Student: The target is an acetyltransferase (GNAT) family protein from Paraliobacillus: MHDIFSISKATVDEAEYLVAVQVKAFQIDVAICGEGPPGYDSVDRQVEIIKSHLYYKITDENTIIGGFYLSRLDSGKYELIRLFVDPAYQRMGIGTMVLNYIEETFNDLEILELQASDFRKDNHAFYEKRGFSKVGEVQYAKDSFSYKYQKCSIQQI

The starting minibinder is: MEEVIGAYFFITKDEEEFEEKFEKLEKKFEELKKQGKVKKSKWYSYRNKKGDLVLQAYLYYKE

Here is the predicted structure of the unmutated complex.
């Protein structure tokens, strides 16, 4: 039984907790690919990202249970670079609330872009169901790629 | 220019739990308002596709 969830800006003091959650959240990626996404397990790297990106924490009361960060690519165009949630809190609608938060927070948002690893079919379904369209693929290695997704604001025609 | 300084949300199937958590959150916002940290709030409530009661609230801070 969980309390009220919240989203707010992360601080550098919270990097170790954000790493701890990412290590849990990306265990499946390590099991499938042998590695997690860049910097997921590095406190120093997460401190750098908190300082240079729009980084948010997700909490259950006072416990960090997830996070996400974005960069501004261009006028009205944002990239959701990472979204992670403690496995114990997954499938509870948190991902949808994060997307709603992004749309509410960035009133100039016209395009939200992200990448989803090819092996995470659950992520493909999640984003497609919420109005994202696949617009390309990004190759990282011979057998490793991601789908690129975009969602356009429905208020911009 | 107003910026969202935070967001709160919960999901429940129980109307009593919804009312209890809604009141808890109202009290929290009132405290933040007294501290001068909140200019306004926006509140959204609805049922999701599974029929759950959802509350989302956003806080705005203006200098």
């Amino acid at each position: 039984m969980h309390d009220i969830f919240s989203i707010s800006k992360a601080t550098v003091d919270e990097a170790e907790y954000l790493v701890a959650v990412q290590v849990k959240a990306f265990q499946i990626d390590v099991a499938i690919c042998g590695e997690g996404p860049p910097g997921y397990d590095s406190v120093d790297r997460q401190v750098e990202i908190i300082k240079s990106h729009l980084y948010y924490k997700i909490t259950d009361e006072n416990t960090i249970i997830g996070g996400f960060y974005l960069s501004r690519l261009d006028s009205g165009k944002y990239e959701l670079i990472r979204l992670f949630v403690d496995p114990a809190y997954q499938r509870m609608g948190i991902g949808t609330m994060v997307l709603n938060y992004i749309e509410e927070t960035f009133n100039d948002l016209e395009i939200l872009e992200l990448q989803a690893s090819d092996f995470r079919k659950d992520n493909h379904a999640f984003y497609e169901k919420r109005g994202f369209s696949k617009v390309g693929e990004v190759q990282y290695a011979k057998d490793s790629f991601s789908y690129k997704y975009q969602k356009c604001s429905i208020q911009q025609i | 220019m107003e910026e969202v300084i935070g967001a709160y949300f919960f999901i429940t199937k129980d109307e009593e739990e919804f009312e209890e958590k809604f009141e808890k959150l109202e009290k929290k916002f009132e405290e933040l308002k007294k501290q001068g940290k909140v200019k306004k709030s926006k509140w959204y409530s609805y049922r999701n596709k599974k029929g759950d009661l959802v509350l989302q609230a956003y806080l705005y801070y203006k200098e």

Tutor: The structures and outcomes we discuss are computed predictions, unverified by measurement.

Student: Would E2I be expected to mature affinity?

Tutor: No, it is predicted to erode it. The binder's E2 is a loop residue with no lasting target contact, yet with isoleucine there the complex has no dependable placement. The contacts don't explain why.

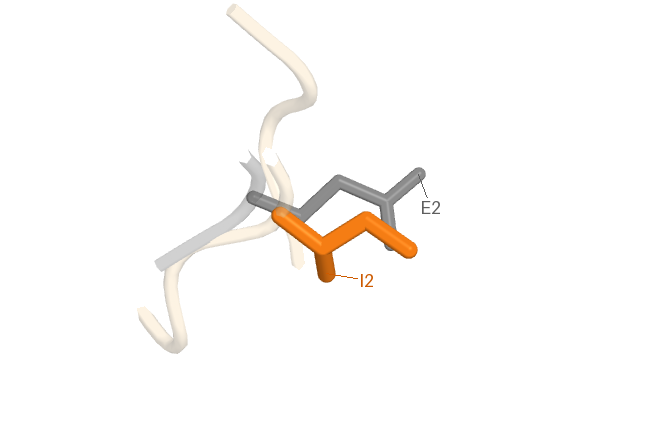
E2I, with the old side chain gray and the new one orange; target residues, blue in close-ups, are too distant to appear here. These views use one predicted model apiece and draw its polar contacts as dashes; only those that persist from model to model count as bonds in the text.

Student: Suppose I5P were present. Would the predicted binding be poorer?

Tutor: Yes, poorer. The binder's I5, in the same loop, only brushes the target's S8, and with proline the docking becomes uncertain. Proline restricts the backbone, which may not suit the loop in this design.

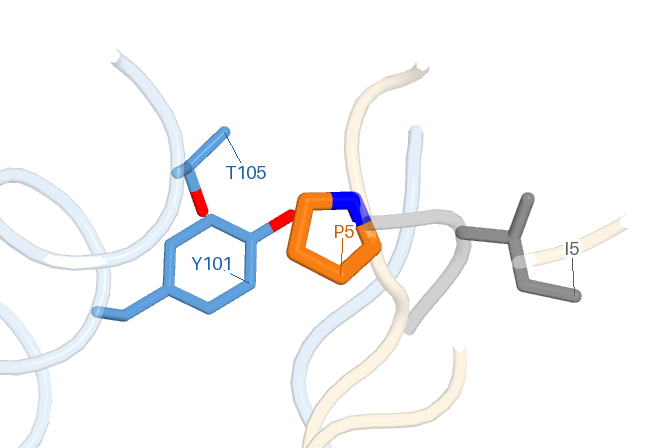
I5P beside the target's Y101 and T105.

Student: Is the F9Y+Q56D design predicted to bind less well than the starting one?

Tutor: Yes, far less well. On the binder's first strand, F9 pairs its backbone with the target's F5 and nestles against target F5, I7, I94 and M97. On its third strand, Q56 lies against target M97 and hydrogen-bonds to N100. The mutations bring a hydroxyl and a negative charge near greasy side chains, and no reliable complex emerges. This design can't apportion the blame.

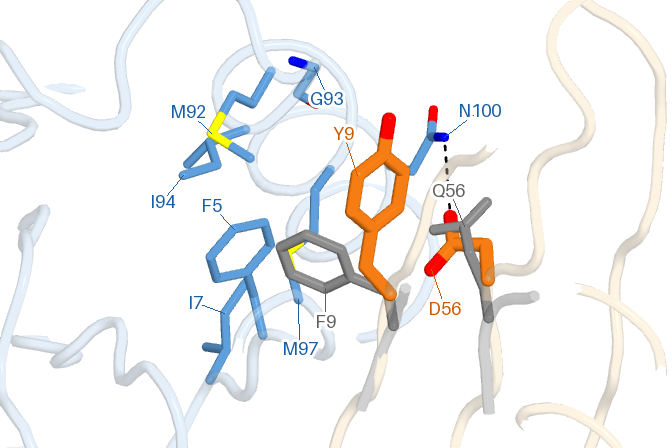
F9Y+Q56D with the target's F5, I7, I94, M97 and N100.

Student: Would A7M count as affinity-maturing in the predictions?

Tutor: Yes, it is predicted to improve affinity, and this design becomes the reference. The binder's A7, on the first strand, pairs its backbone with the target's I7 and touches target Y101. Methionine keeps both and also reaches the side chains of target I7 and M97, probably filling hydrophobic space that alanine leaves empty.

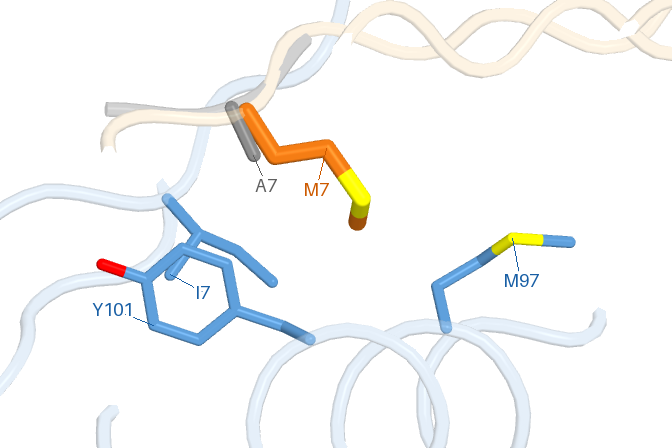
A7M with the target's I7, M97 and Y101.

Student: Suppose we add F9Y alone. Would we expect a poorer binder?

Tutor: Yes, a poorer one. Tyrosine keeps the backbone pairing and gains a hydrogen bond to the backbone of the target's M92, but touches target G93 instead of I7 and I94. The binder's M7 also loses its side-chain contact with target I7, and binder Q56 lets go of target M97 and N100. Accommodating the hydroxyl seems to cost more than its bond repays.

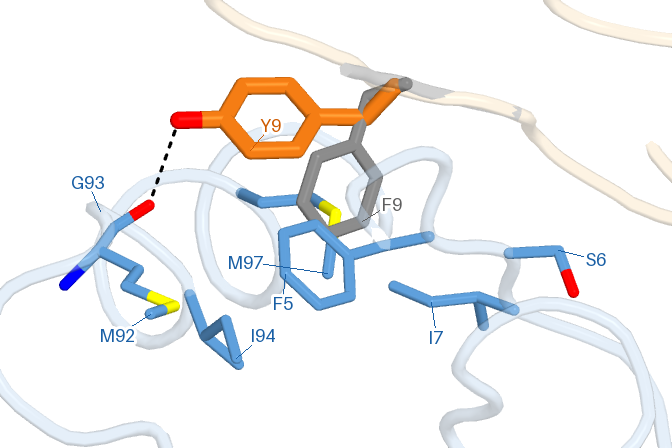
F9Y among the target's F5, I7, M92, G93, I94 and M97.

Student: Does F9M+Y60K bind less well than the reference, as modelled?

Tutor: Yes, much less well. It removes the ring of binder F9 from its hydrophobic patch and replaces Y60, a third-strand hydrogen-bond partner of the target's E104. Lysine could in principle pair with that glutamate, but the binder finds no trustworthy position. Either mutation, or both, could be responsible.

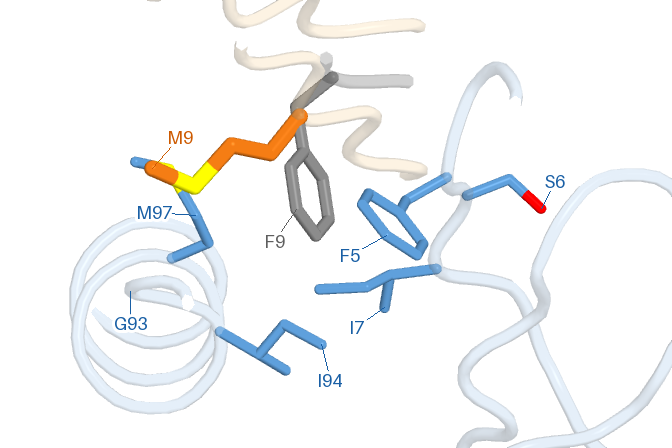
F9M overlaid on the reference pose, near the target's F5, I7, I94 and M97.

Student: Would I5V+F9M be predicted to mature affinity?

Tutor: No, predicted affinity falls. The binder's V5 only skims the target, much as I5 does. Its M9 keeps the backbone pairing and touches target F5 and M97, but misses I7 and I94. Binder Q56 loses target M97, while binder E17 gains a hydrogen bond to target H2. Methionine may fill the patch less well than a flat ring, though the mutations aren't separated here.

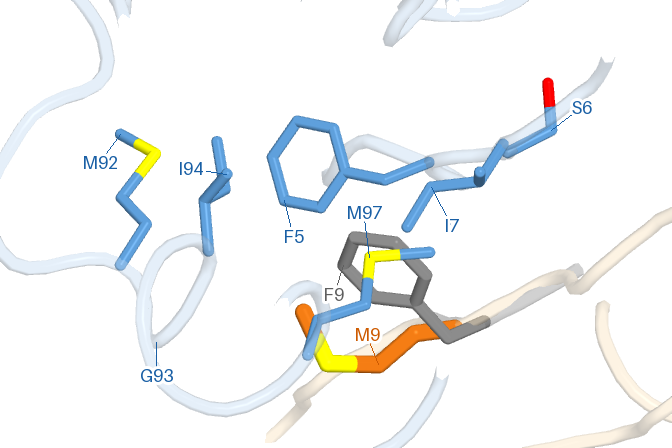
F9M among the target's F5, I7, I94 and M97.

Student: Suppose E2I were present now, alongside M7. Would predicted binding be poorer?

Tutor: Yes, far poorer. The binder's E2 still has no settled partner, and isoleucine again leaves the docking unresolved. No lost contact at that position accounts for it.

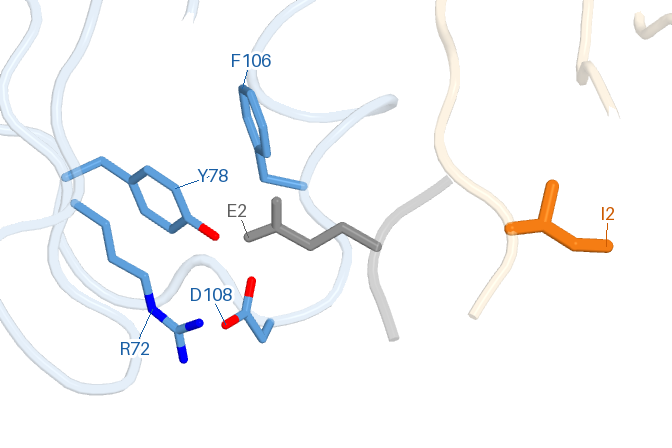
E2I overlaid on the reference pose, near the target's R72, Y78, F106 and D108.

Student: Is Q56K expected to bind less well than the reference?

Tutor: No, about as well, and the reference stays. Lysine gives up glutamine's hydrogen bond to the target's N100 and only grazes target M97 and N100, while binder M7 loses its side-chain contact with target I7. Those contacts appear dispensable in this setting.

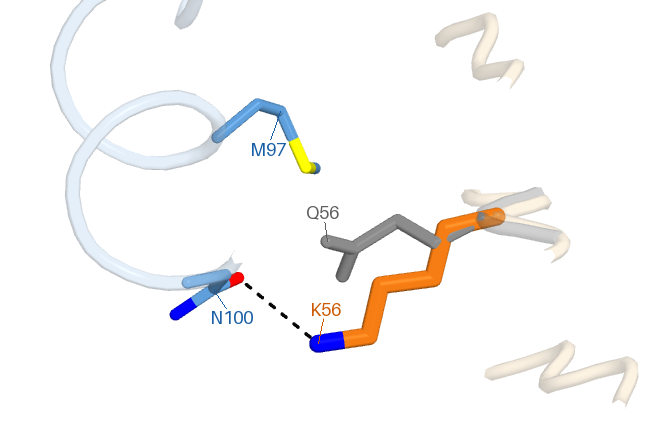
Q56K beside the target's M97 and N100.

Student: Would I5P+F9Q be an affinity-maturing change, going by the predictions?

Tutor: No, predicted affinity drops sharply, and no convincing arrangement forms. Proline replaces a binder loop residue that just brushes the target's I7 and Y101, while glutamine puts a polar amide where binder F9 meets the hydrophobic patch. Both are plausible liabilities.

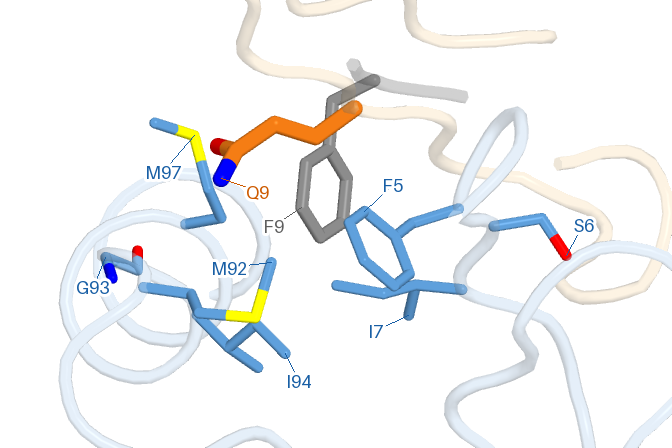
F9Q overlaid on the reference pose, near the target's F5, I7, I94 and M97.

Student: Suppose V4H were present. Would the modelled binder be poorer?

Tutor: No, a better one, and it becomes the reference. Although the binder's V4 touches the target in the starting design, it has no persistent contact once M7 is present, and neither does histidine. The contacts leave this gain unexplained.

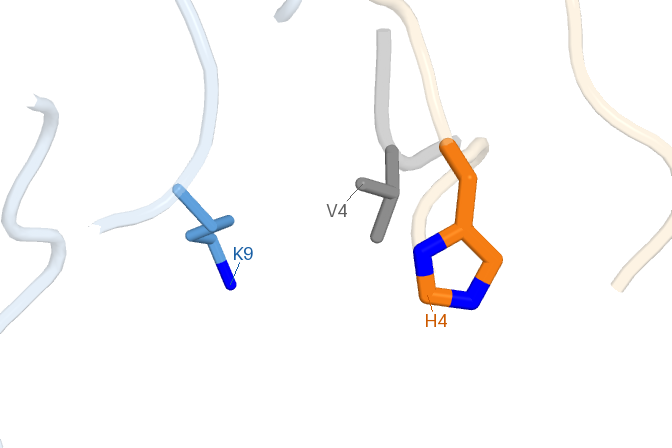
V4H near the target's K9.

Student: Is G6E predicted to bind less well than that reference?

Tutor: No, it binds better in the prediction, so we carry it forward. On the binder's first strand, G6 only skims the target's I7 and Y101, whereas glutamate rests against target S8. The preceding loop engages too: binder E2 meets target F106, and binder E3 hydrogen-bonds to target T105 and N107. Binder V54 loses target M97, and binder Y58 its bond to the backbone of target N100. Replacing flexible glycine may steady the strand and loop.

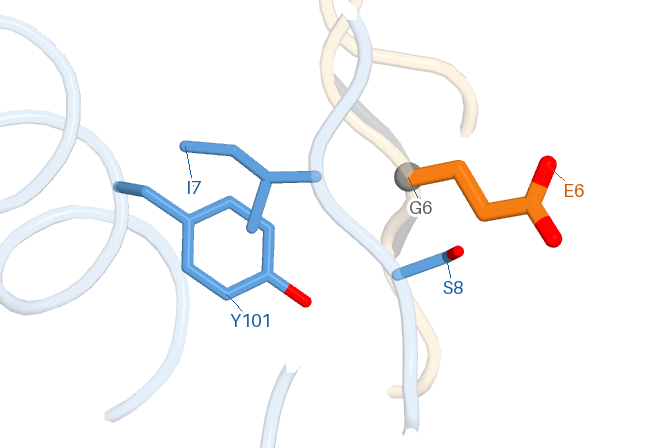
G6E with the target's I7, S8 and Y101.

Student: Would E2I+I5P be expected to mature affinity here?

Tutor: Yes, predicted affinity rises, making this the reference. The binder's I2 gives up glutamate's salt bridge to the target's K9 but stays against target F106, a suitable hydrophobic partner. Binder P5 keeps isoleucine's backbone hydrogen bond to target Y101 and its contact with Y101 and T105, though not E104. Binder H4 now touches target K9 and hydrogen-bonds to target Y56. Meanwhile binder E3 loses its bonds, and binder Y60 lies less closely against target E104.

Each mutation hurt when made alone earlier. With H4 and E6 present, the loop sits differently and may suit them, or they may need each other. Neither can take the credit alone.

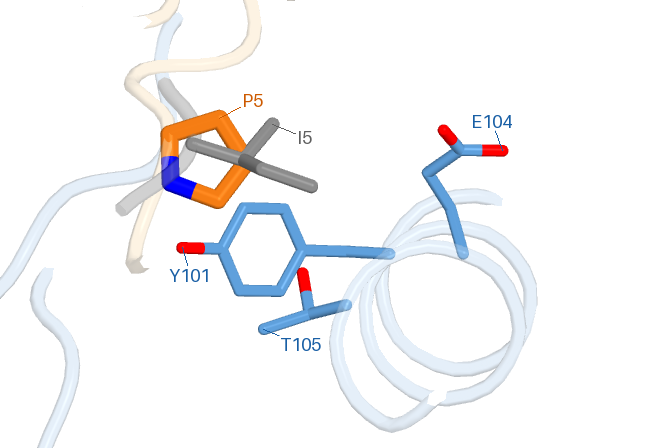
I5P beside the target's Y101, E104 and T105.

Student: Suppose K21G were added. Would predicted binding be poorer?

Tutor: No, about as good as before, so the reference stands. On the binder's first helix, K21 hydrogen-bonds to the backbone of the target's H2 and leans on target I4. Glycine has only faint contact with target M1 and I4, while binder Y44 settles against target E104. The lysine seems to contribute little.

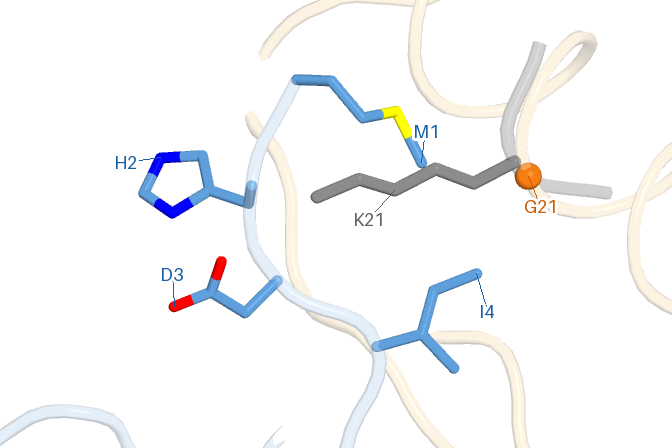
K21G near the target's M1, H2, D3 and I4.

Student: Does E6R bind less well than the reference in the predictions?

Tutor: No, about as well, and it isn't kept. Arginine retains the contact with the target's S8 and adds a hydrogen bond to target S6, which binder F9 now touches too. Since opposite charges fare alike, the earlier gain probably comes from having a side chain in place of glycine.

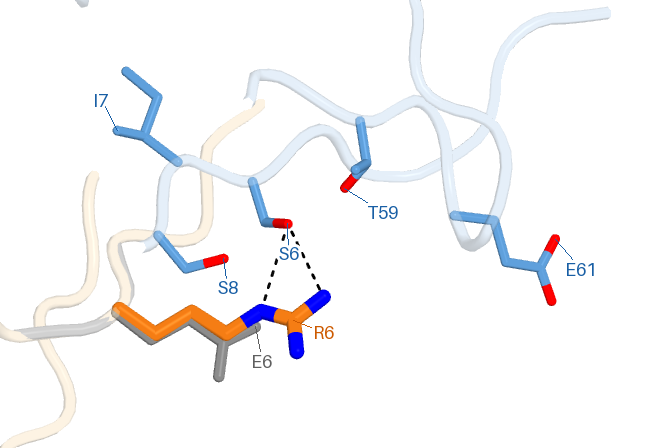
E6R with the target's S6, I7, S8, T59 and E61.

Student: Would I2V+I11L be predicted to mature affinity?

Tutor: No, predicted affinity stays roughly flat, and the reference holds. The binder's V2 still meets the target's F106. On the first strand, binder I11 sits against target G93, whereas leucine only grazes target M92 and G93. Together these conservative swaps appear tolerated.

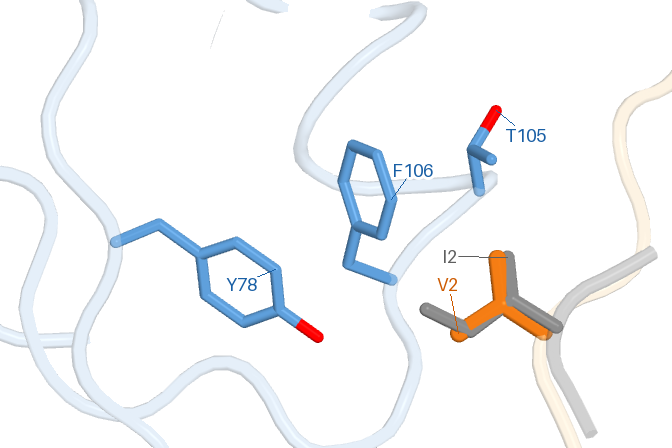
I2V beside the target's Y78, T105 and F106.

Student: Suppose K21R were present. Would we expect a poorer binder?

Tutor: No, a comparable one, so it isn't adopted. Arginine keeps lysine's contacts with the target's H2 and I4, and adds a salt bridge and a backbone hydrogen bond with target D3. These bring no clear gain, perhaps because that end of the target is mobile and exposed to water.

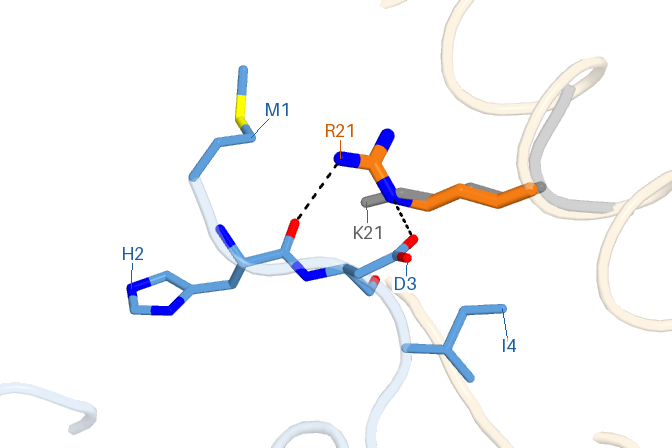
K21R near the target's M1, H2, D3 and I4.

Student: Which design comes out best overall?

Tutor: The one carrying E2I+V4H+I5P+G6E+A7M, which has a confidently modelled interface and is predicted to bind far better than the start. Its sequence is: MIEHPEMYFFITKDEEEFEEKFEKLEKKFEELKKQGKVKKSKWYSYRNKKGDLVLQAYLYYKE

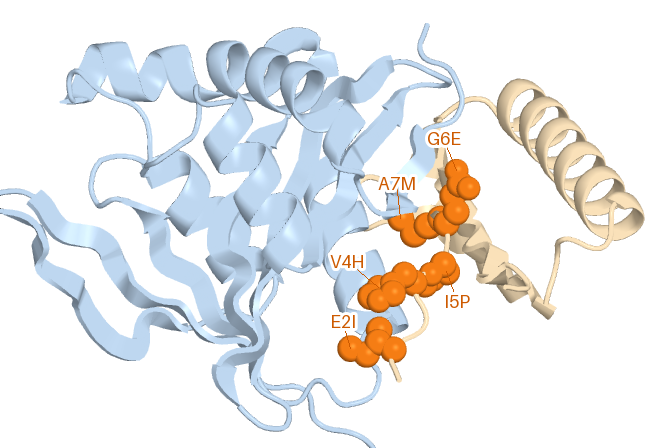
The final complex, with the target pale blue, the binder pale orange and side chains that differ from the start as orange spheres.

Student: What does this target want from a binder?

Tutor: The predictions favor a strand whose backbone pairs with the target's F5 and I7, with hydrophobic side chains covering target I7, I94, M97 and Y101. That means methionine over alanine at binder position 7, and phenylalanine at 9. At 6, either glutamate or arginine serves in place of glycine.

In the binder's loop, they favor H4 by target K9 and Y56, P5 against target Y101 and T105, and isoleucine or valine at 2 against target F106. Polar groups line the target's helix: binder K42, Y44 and Y60 meet target E104, while binder Y46, Q56 and Y58 meet target N100. Most of those aren't tested individually, and positions 21 and 56 tolerate some change.

The predictions argue against replacing binder F9, since every design that does so fares worse, and against introducing I2 or P5 singly before H4 and E6 are in place. They also give little reason to chase extra polar bonds at the rim, especially at the expense of hydrophobic contact.